Target: Transglutaminase-like domain-containing protein, from Bacteria
Target sequence: MRVILFVMCCIFMPPLTAQQSDFKNIDFTQADQIAQRHQGAALYNIPLLAHNLTFQLDTEVEKFRAIYYWVTHNIENDANLVDKNEYRQKKYKATPERLAQWNKTFKREVFNKLRAEKKTLCTGYAFLIQTLAQQSGLDCNIINGYGLANKSRFKNLDAPNHSWNTVKLNGKWYVCDATWSSGYTDETGIFVYDYDDRYFLMEVEEFGKSHLVGEMGVEW
Starting binder sequence: MSEEKIREVIEEAKEIVKKINSVEYVIFYQEKSEFLRKNGFSKDEIRRIFKEVYSVLRERIVFD

Folding the sequences together gives this model.
């Protein structure tokens, strides 16, 4: 018991300061310029894109920055996919087997559209960030849960409605939300790029004001 | 791992989770899962542990 308690306490102390200012002495100019030079790159070869974004960069955070900057400036949130997902989840709410089957088909549609058109929803953003990061030797996870700005949270609190990432940098876990960094959908349903750097490695306490975690280790 | 050790980890983790927010839980889950794996817990045992531990957090979030 005491050995377990001691180790748990020592390991858990990091929630104090996993945040963007941990890297205030790192210049992201090179990472951002590399990402800009790869504007419009195809997604049919993810390992190649990951290599091209990161091979010149020396640090984990610069590698992740290039990936994050590229994704947030090259991928669009697709209101049609968002609407389709919400409609079908409501339609099959009482028939979980049918919902599971629909989710399989929809997941394929999402990834096909991401690859072909660079359009997706939060799950596609989180997947692409994770996949590019893992190809670059970084530990990166998809986190599913709830976003405060999502109106369905009041009506469907039991079902997760948002996805984002954690990434391990210099032995420490950070949070980010590439979907919310990328921009917004205007009143006519058109996506507008409007980069918001706040969601890149945001302070954990501040991130927790707008994000609630779902059950870990369970895919939706 | 023995059932006694698994119960000890669950109860210790529940006490910590009573005091942290949702995002701190994510970090806790990730770090503790790595520790448990290195100390001989299987993926299924870790999943079982955190299924119980998450219920403490969810009750605070949903009903507060």
């Amino acid at each position: 018991m005491r050995v377990i308690l001691f180790v748990m306490c020592c390991i858990f102390m990091p929630p104090l300061t996993a945040q963007q200012s941990d890297f205030k002495n790192i210049d992201f100019t090179q990472a951002d310029q590399i990402a800009q030079r790869h504007q419009g790159a195809a997604l049919y070869n993810i390992p190649l894109l990951a290599h091209n974004l990161t091979f010149q960069l020396d640090t984990e955070v610069e590698k992740f920055r290039a990936i994050y900057y590229w994704v947030t400036h090259n991928i669009e949130n697709d209101a049609n996919l968002v609407d389709k997902n919400e409609y079908r989840q409501k339609k099959y709410k009482a028939t979980p087997e049918r919902l599971a089957q629909w989710n399989k088909t929809f997941k394929r549609e999402v990834f096909n559209k991401l690859r072909a058109e660079k359009k997706t929803l939060c799950t596609g953003y989180a997947f692409l960030i994770q996949t590019l990061a893992q190809q670059s030797g970084l530990d990166c996870n998809i986190i599913n849960g709830y976003g405060l700005a999502n109106k369905s949270r009041f009506k469907n609190l039991d079902a997760p409605n948002h996805s984002w990432n954690t990434v391990k940098l210099n032995g420490k876990w950070y949070v980010c939300d590439a979907t919310w960094s990328s921009g917004y959908t205007d009143e006519t349903g058109i996506f507008v790029y409007d980069y918001d750097d706040r969601y890149f490695l945001m302070e954990v306490e501040e991130f927790g004001k707008s994000h609630l975690v779902g059950e870990m280790g369970v895919e939706w | 791992m023995s059932e006694e050790k698994i119960r000890e980890v669950i109860e210790e983790a529940k006490e910590i989770v009573k005091k942290i927010n949702s995002v701190e839980y994510v970090i806790f889950y990730q770090e503790k899962s790595e520790f448990l794996r290195k100390n001989g817990f299987s993926k299924d045992e870790i999943r079982r542990i955190f299924k119980e531990v998450y219920s403490v957090l969810r009750e605070r979030i949903v009903f507060d």

Both the structures and the binding outcomes described here are calculated by models; none has been measured in an experiment.

### Mutant 1: E24Q

E24Q, near the start of the binder's second helix, is predicted to strengthen binding by a wide margin, and it becomes the best design so far. Binder Glu24 makes only slight contact with target Pro15 and Val204. Gln24 settles against target Val204 and Glu205, and the neighbouring binder Asn21 now hydrogen-bonds to the target backbone at Glu205. A likely reason is charge: the mutation removes a negative side chain from beside an acidic target residue.

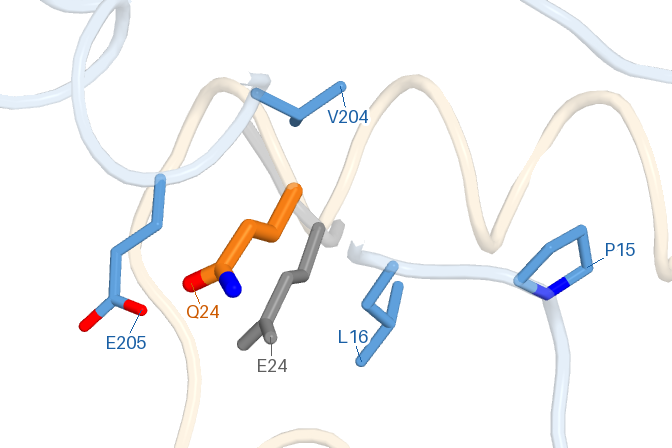
Close-up of E24Q with target residues Pro15, Leu16, Val204 and Glu205; the old side chain is gray, the new one orange and the target's residues blue. The close-ups each come from a single predicted structure, whose polar contacts are dashed; a bond that most other predictions lack is treated as absent in the text.

### Mutant 2: V23A

V23A, one position earlier in the same helix, comes out plainly ahead in the prediction and is carried forward as the best design so far. Binder Val23 touches target Phe207, Gly208 and His211; the smaller Ala23 lies against target Val204 and Phe207. The binder shifts, and two of its side chains gain hydrogen bonds to the target backbone: Ser22 at His211 and Gln24 at Leu16. The loss of bulk may be what lets the helix settle into this arrangement.

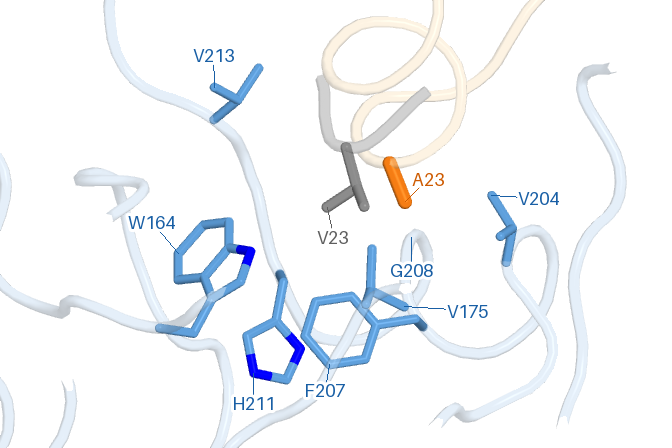
Close-up of V23A with target residues Trp164, Val175, Val204, Phe207, Gly208, His211 and Val213.

### Mutant 3: I27W, F35W, K51R

This mutant combines I27W and F35W in the second helix with K51R in the third. It is expected to hurt binding badly, so the best design so far stays in place. The individual contacts do not look poor: Trp27 keeps target Trp173 and Val204 and adds Pro14, Trp35 moves from target Phe12 to Met8, and Arg51 forms a salt bridge with target Glu215. The binder shifts, however, and Asn21 loses its hydrogen bond at Glu205. Two bulkier aromatic side chains may be hard to accommodate, but the three mutations cannot be separated here.

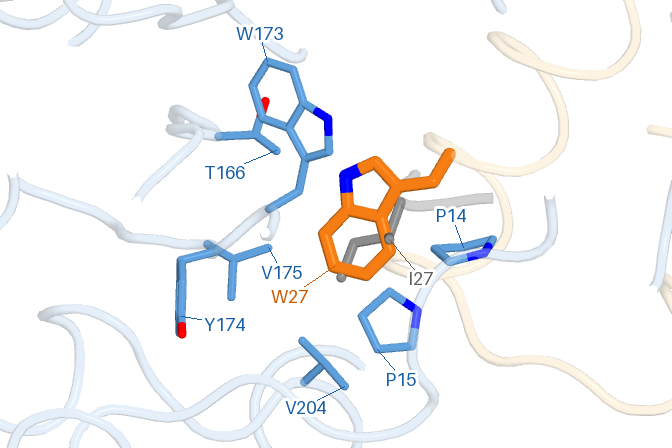
Close-up of I27W with target residues Pro14, Pro15, Thr166, Trp173, Tyr174, Val175 and Val204.

### Mutant 4: V26L

V26L, in the middle of the second helix, is predicted to weaken binding, and the best design so far is kept. Binder Val26 sits against target Ile143, Val213 and Met216. Leu26 holds all three and also reaches target Trp164 and Thr166, so more contact does not bring a better prediction. Meanwhile the binder moves, and the hydrogen bonds from Ser22 to His211 and from Gln24 to Leu16 disappear. The longer side chain may simply be too large for this site.

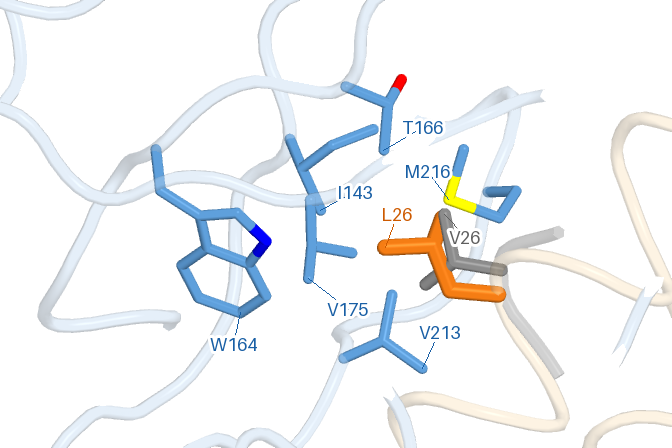
Close-up of V26L with target residues Ile143, Trp164, Thr166, Val175, Val213 and Met216.

### Mutant 5: E12V

E12V, in the binder's first helix, leaves predicted binding about level, and the best design so far is unchanged. Glu12 rests against target Cys9, whereas Val12 rests against target Val7. Elsewhere, binder Tyr29 picks up target Val218 and Trp220, while Ser22 loses its hydrogen bond at His211. A nonpolar side chain suits this greasy stretch of the target at least as well as a charged one, though the gains and losses appear to offset each other.

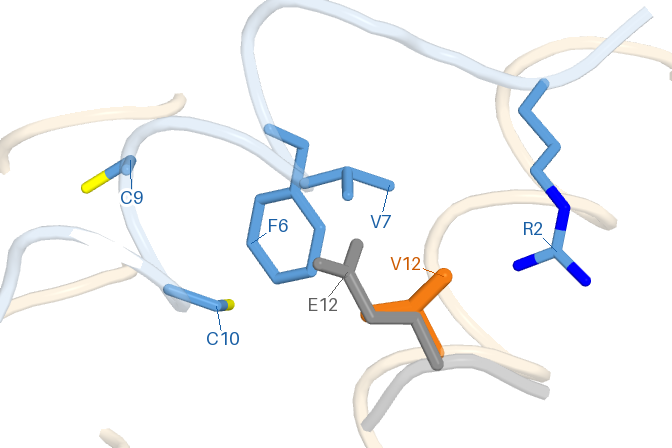
Close-up of E12V with target residues Arg2, Phe6, Val7, Cys9 and Cys10.

### Mutant 6: E4V, E8D, S22L

E4V and E8D in the first helix are joined by S22L at the start of the second. Together they come out behind in the prediction, and the best design so far stands. Neither residue 4 nor residue 8 makes a lasting contact after the mutations, and neither had much to lose. Ser22 does: it hydrogen-bonds to the target backbone at His211 and Val213 and lies against Leu212, and Leu22 keeps none of this. Leucine cannot form side-chain hydrogen bonds, which may account for much of the drop, although S22L is not tested alone.

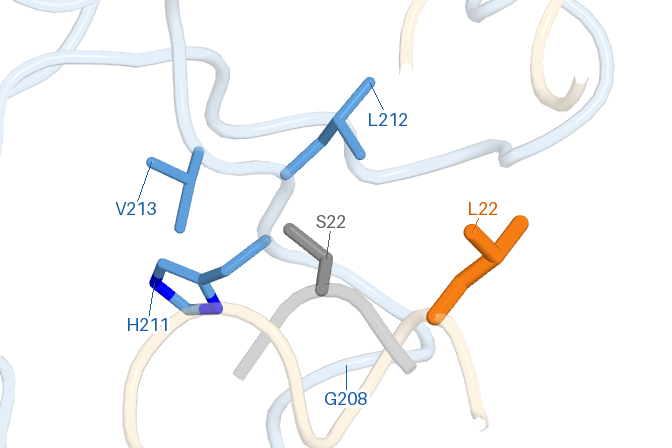
Close-up of S22L with target residues Gly208, His211, Leu212 and Val213.

### Mutant 7: N21F

N21F, in the loop just before the second helix, is expected to hurt binding, so the best design so far carries on. Binder Asn21 hydrogen-bonds to the target backbone at Glu205. Phe21 can only lie against that residue, and the shifted binder also loses the contacts of Ser22 with target His211, Leu212 and Val213. A large nonpolar ring is probably a poor substitute for a small polar side chain here.

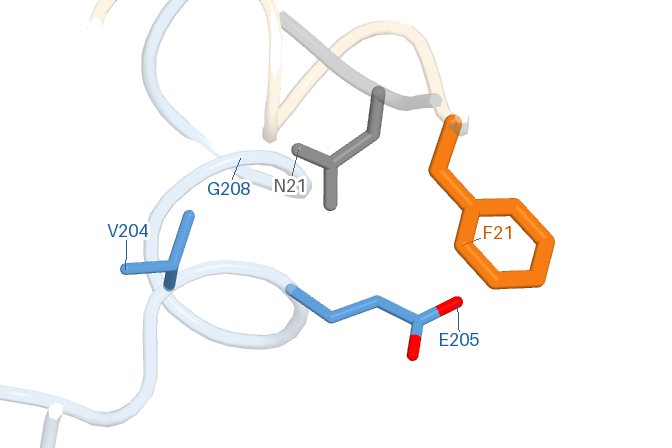
Close-up of N21F with target residues Val204, Glu205 and Gly208.

### Mutant 8: V26A

V26A shortens the side chain at position 26 and is predicted to weaken binding severely; the best design so far remains. Val26 fills space against target Ile143, Val213 and Met216, while Ala26 makes only faint contact with them and with Thr166. The likely cause is lost nonpolar contact. Set beside V26L, this suggests that both a smaller and a larger side chain fit less well than valine.

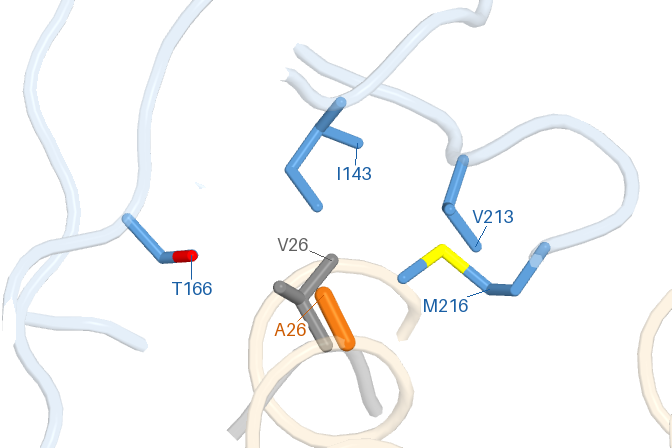
Close-up of V26A with target residues Ile143, Thr166, Val213 and Met216.

### Mutant 9: E12F, Q24N, Q30R

E12F in the first helix is combined with Q24N and Q30R in the second. The mutant falls far behind in the prediction, and the best design so far is retained. The model no longer places the binder reliably, so the new contacts cannot be read. What is at stake is clearer: Gln24 reaches the target backbone at Leu16, and Gln30 hydrogen-bonds to target Asn141 and Thr166 while lying against Trp173. A longer, charged Arg30 may disrupt that polar site, but no single mutation can be blamed.

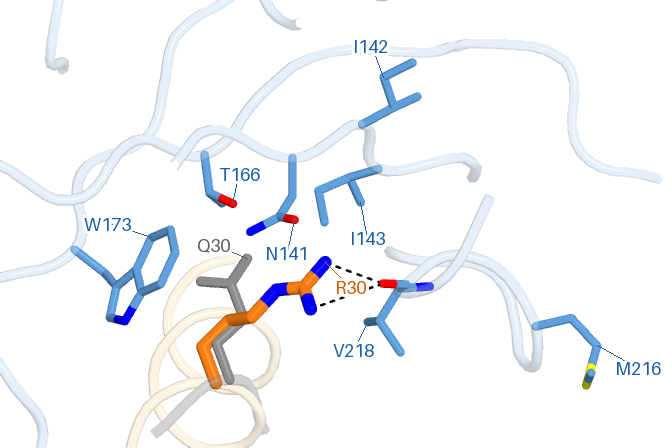
Close-up of Q30R with target residues Asn141, Ile142, Ile143, Thr166, Trp173, Met216 and Val218.

### Mutant 10: E8D

E8D alone, in the first helix, makes almost no difference to predicted binding, and the best design so far does not change. Glu8 only grazes target Arg2, and the shorter Asp8 has no lasting contact. Both are acidic, and little is lost. This also makes E8D an unlikely main cause of the weaker prediction for the mutant that joins it with E4V and S22L.

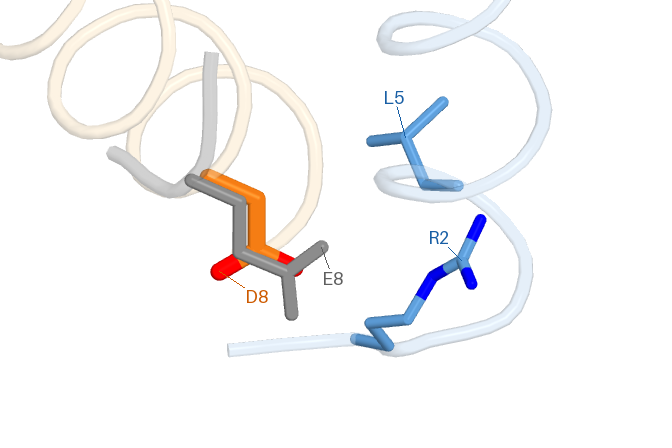
Close-up of E8D with target residues Arg2 and Leu5.

### Mutant 11: R58K

R58K, in the third helix, is predicted to bind about equally well, so the best design so far holds. Arg58 hydrogen-bonds to target Tyr146 and to the target backbone at Leu157; Lys58 makes neither bond. Ser22 loses its bond at His211 as well. The contacts alone would suggest a penalty, so the level result implies that these bonds contribute little in the model.

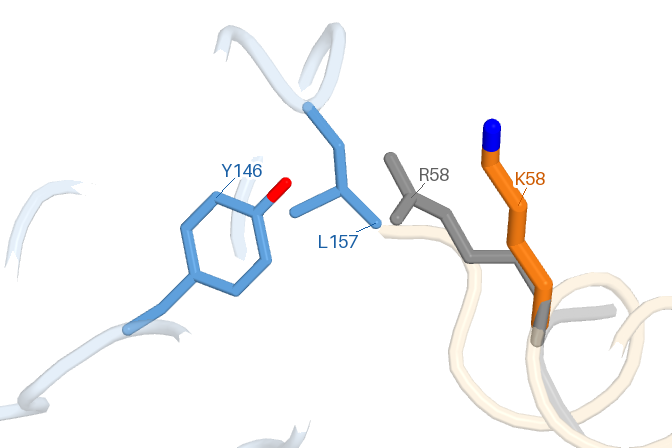
Close-up of R58K with target residues Tyr146 and Leu157.

### Mutant 12: K5R

K5R, near the start of the first helix, has no clear effect in the prediction, and the best design so far stays. Lys5 scarcely meets target Leu5. Arg5 lies against target Phe6 but also comes near target Arg2, which carries the same positive charge. The new contact and the repulsion may roughly cancel.

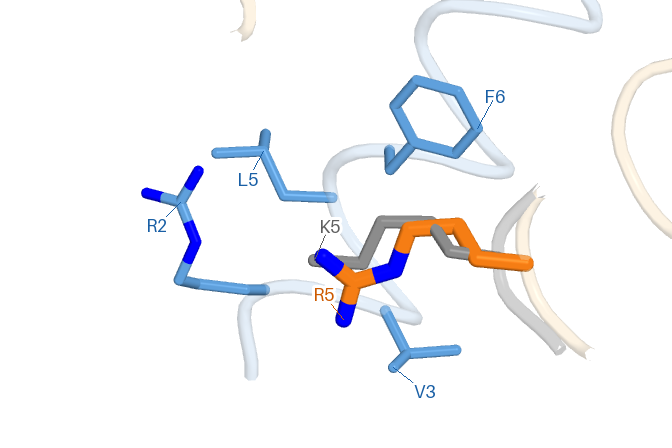
Close-up of K5R with target residues Arg2, Val3, Leu5 and Phe6.

### Mutant 13: V62A

V62A, in the binder's C-terminal loop, comes out level in the prediction and does not replace the best design so far. Neither Val62 nor Ala62 keeps a lasting target contact, which fits the small effect. Some contacts elsewhere fade, including the hydrogen bond from Gln24 to Leu16, without a visible cost.

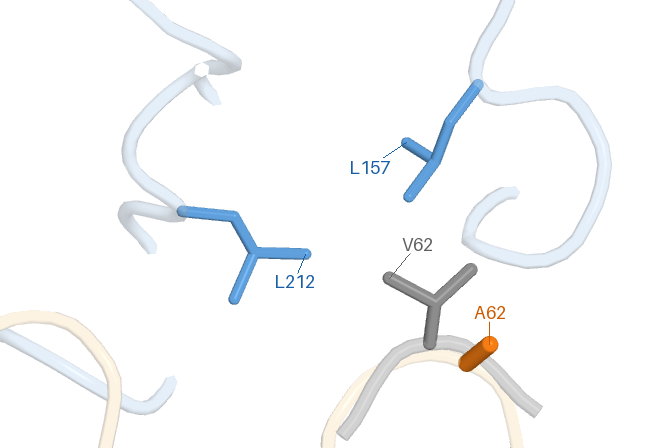
Close-up of V62A with target residues Leu157 and Leu212.

### Mutant 14: I27V

I27V, in the second helix, is expected to hurt binding, and the best design so far is kept. Val27 still touches target Trp173 and Val204, as Ile27 does. The binder shifts, though, and both Ser22 and Gln24 lose hydrogen bonds to the target backbone. Valine is slightly smaller, so it may fill this nonpolar site less completely.

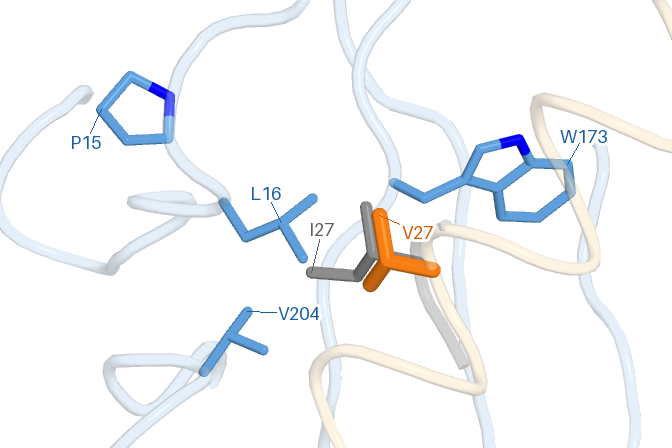
Close-up of I27V with target residues Pro15, Leu16, Trp173 and Val204.

### Mutant 15: Y54E

Y54E, in the third helix, is predicted to weaken binding, leaving the best design so far in place. Tyr54 hydrogen-bonds to the target backbone at Val213 and lies across Val213, Gly214 and Glu215. Glu54 instead bonds to the backbone at Met216 and touches that residue. One hydrogen bond replaces another, but the broad aromatic surface is gone, which may explain the loss.

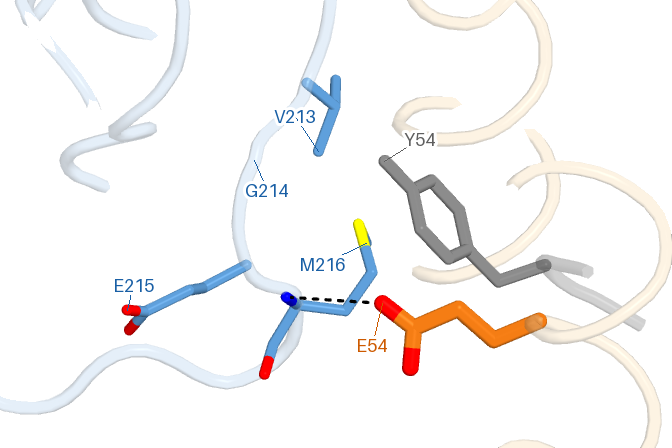
Close-up of Y54E with target residues Val213, Gly214, Glu215 and Met216.

### Mutant 16: A23S, Q24N, F28Y

A23S, Q24N and F28Y all fall in the second helix. As a set they come out behind in the prediction, and the best design so far survives. Ser23 keeps target Val204 and Phe207 and adds a hydrogen bond to the backbone at Val204. Asn24 trades the bond at Leu16 for one to Glu205, and Tyr28 loses the contact Phe28 makes with target Pro14. The shorter Asn24 and the more polar Tyr28 are both plausible causes, but they are not separated.

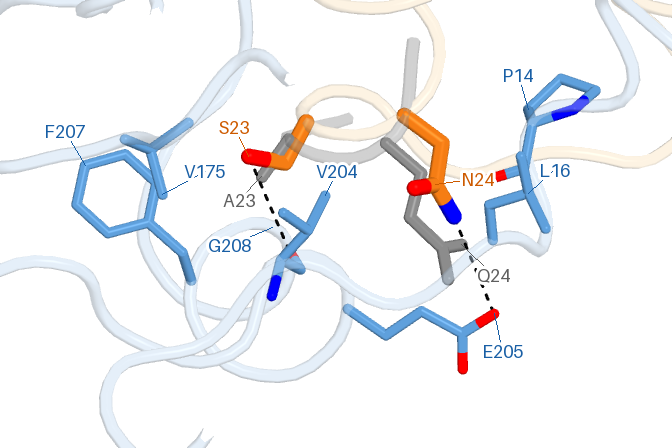
Close-up of A23S and Q24N with target residues Pro14, Leu16, Val175, Val204, Glu205, Phe207 and Gly208.

### Mutant 17: I16D

I16D, late in the first helix, barely alters predicted binding, and the best design so far is unchanged. Asp16 still touches target Met13, as Ile16 does, and binder Phe28 now meets Met13 too. The hydrogen bond from Gln24 to Leu16 is lost. Such a large change in polarity might be expected to matter; the added contact from Phe28 may help to compensate.

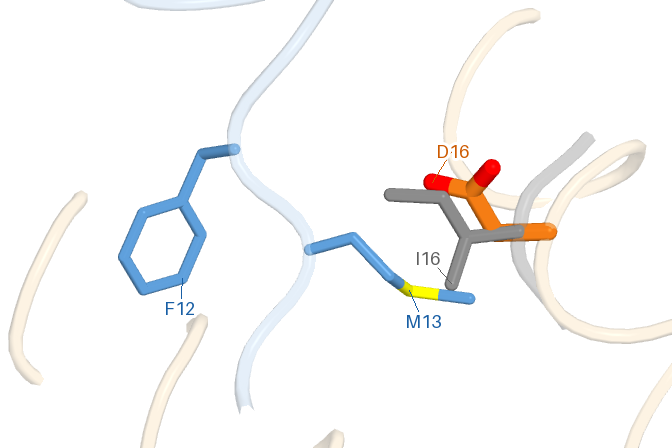
Close-up of I16D with target residues Phe12 and Met13.

### Mutant 18: E12V, Y29G, I61V

E12V in the first helix is combined with Y29G in the second and I61V in the C-terminal loop. The set is predicted to strengthen binding plainly, and it becomes the best design so far. Val12 now meets target Phe6, Val7 and Cys10, and binder Lys5, Glu8 and Val9 gain contacts with target Val3 or Phe6. Gly29 gives up Tyr29's contact with target Met216, while Val61 keeps Leu212. Better nonpolar contact around Val12 may contribute, but E12V alone is neutral, so the gain belongs to the combination.

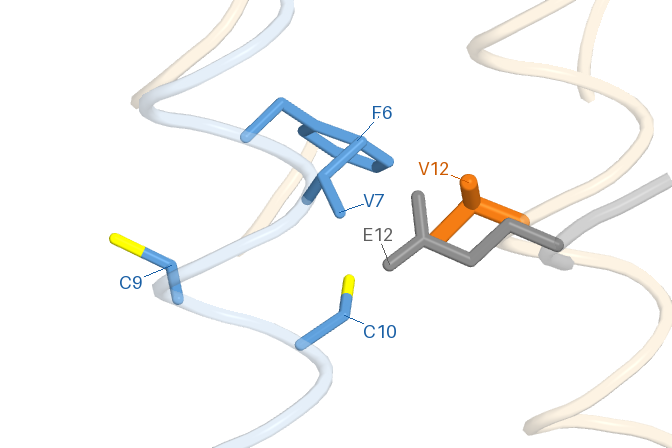
Close-up of E12V with target residues Phe6, Val7, Cys9 and Cys10.

### The final design

The last mutant is the overall best, predicted to bind far better than the starting design. It carries E12V, V23A, E24Q, Y29G and I61V.

Final binder sequence: MSEEKIREVIEVAKEIVKKINSAQYVIFGQEKSEFLRKNGFSKDEIRRIFKEVYSVLRERVVFD

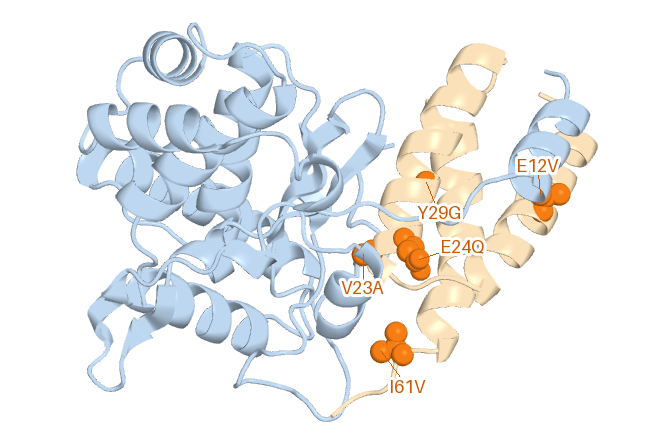
The whole final complex, with the target pale blue, the binder pale orange and the side chains that differ from the start shown as orange spheres.

### What this target wants from a binder

The predictions favor a second helix that combines compact nonpolar side chains with well-placed polar ones. Position 26 is the clearest case: valine outperforms both alanine and leucine against target Ile143 and Val213. At position 27, isoleucine suits Trp173 and Val204 better than valine does; tryptophan appears only in a losing combination. Alanine is favored over valine at position 23, beside Val204 and Phe207.

Polar side chains matter at the edges. Asn21 is preferred to phenylalanine near Glu205, and glutamine to glutamate at position 24. Ser22 and Gln30 make hydrogen bonds worth keeping, though their replacements were tried only in combinations. On the third helix, aromatic Tyr54 is favored over glutamate against Val213, Gly214 and Glu215.

The first helix is more forgiving. Positions 5, 8 and 16 tolerate the single changes tried, and valine at 12 is harmless alone and part of a winning set. Positions 58 and 62 are similarly tolerant.

What the predictions warn against is an acidic side chain at position 24, extra bulk at 21 or 26, and lost volume at 26 or 27. They also caution against counting contacts: V26L gains several and still falls behind, while R58K loses hydrogen bonds and stays level.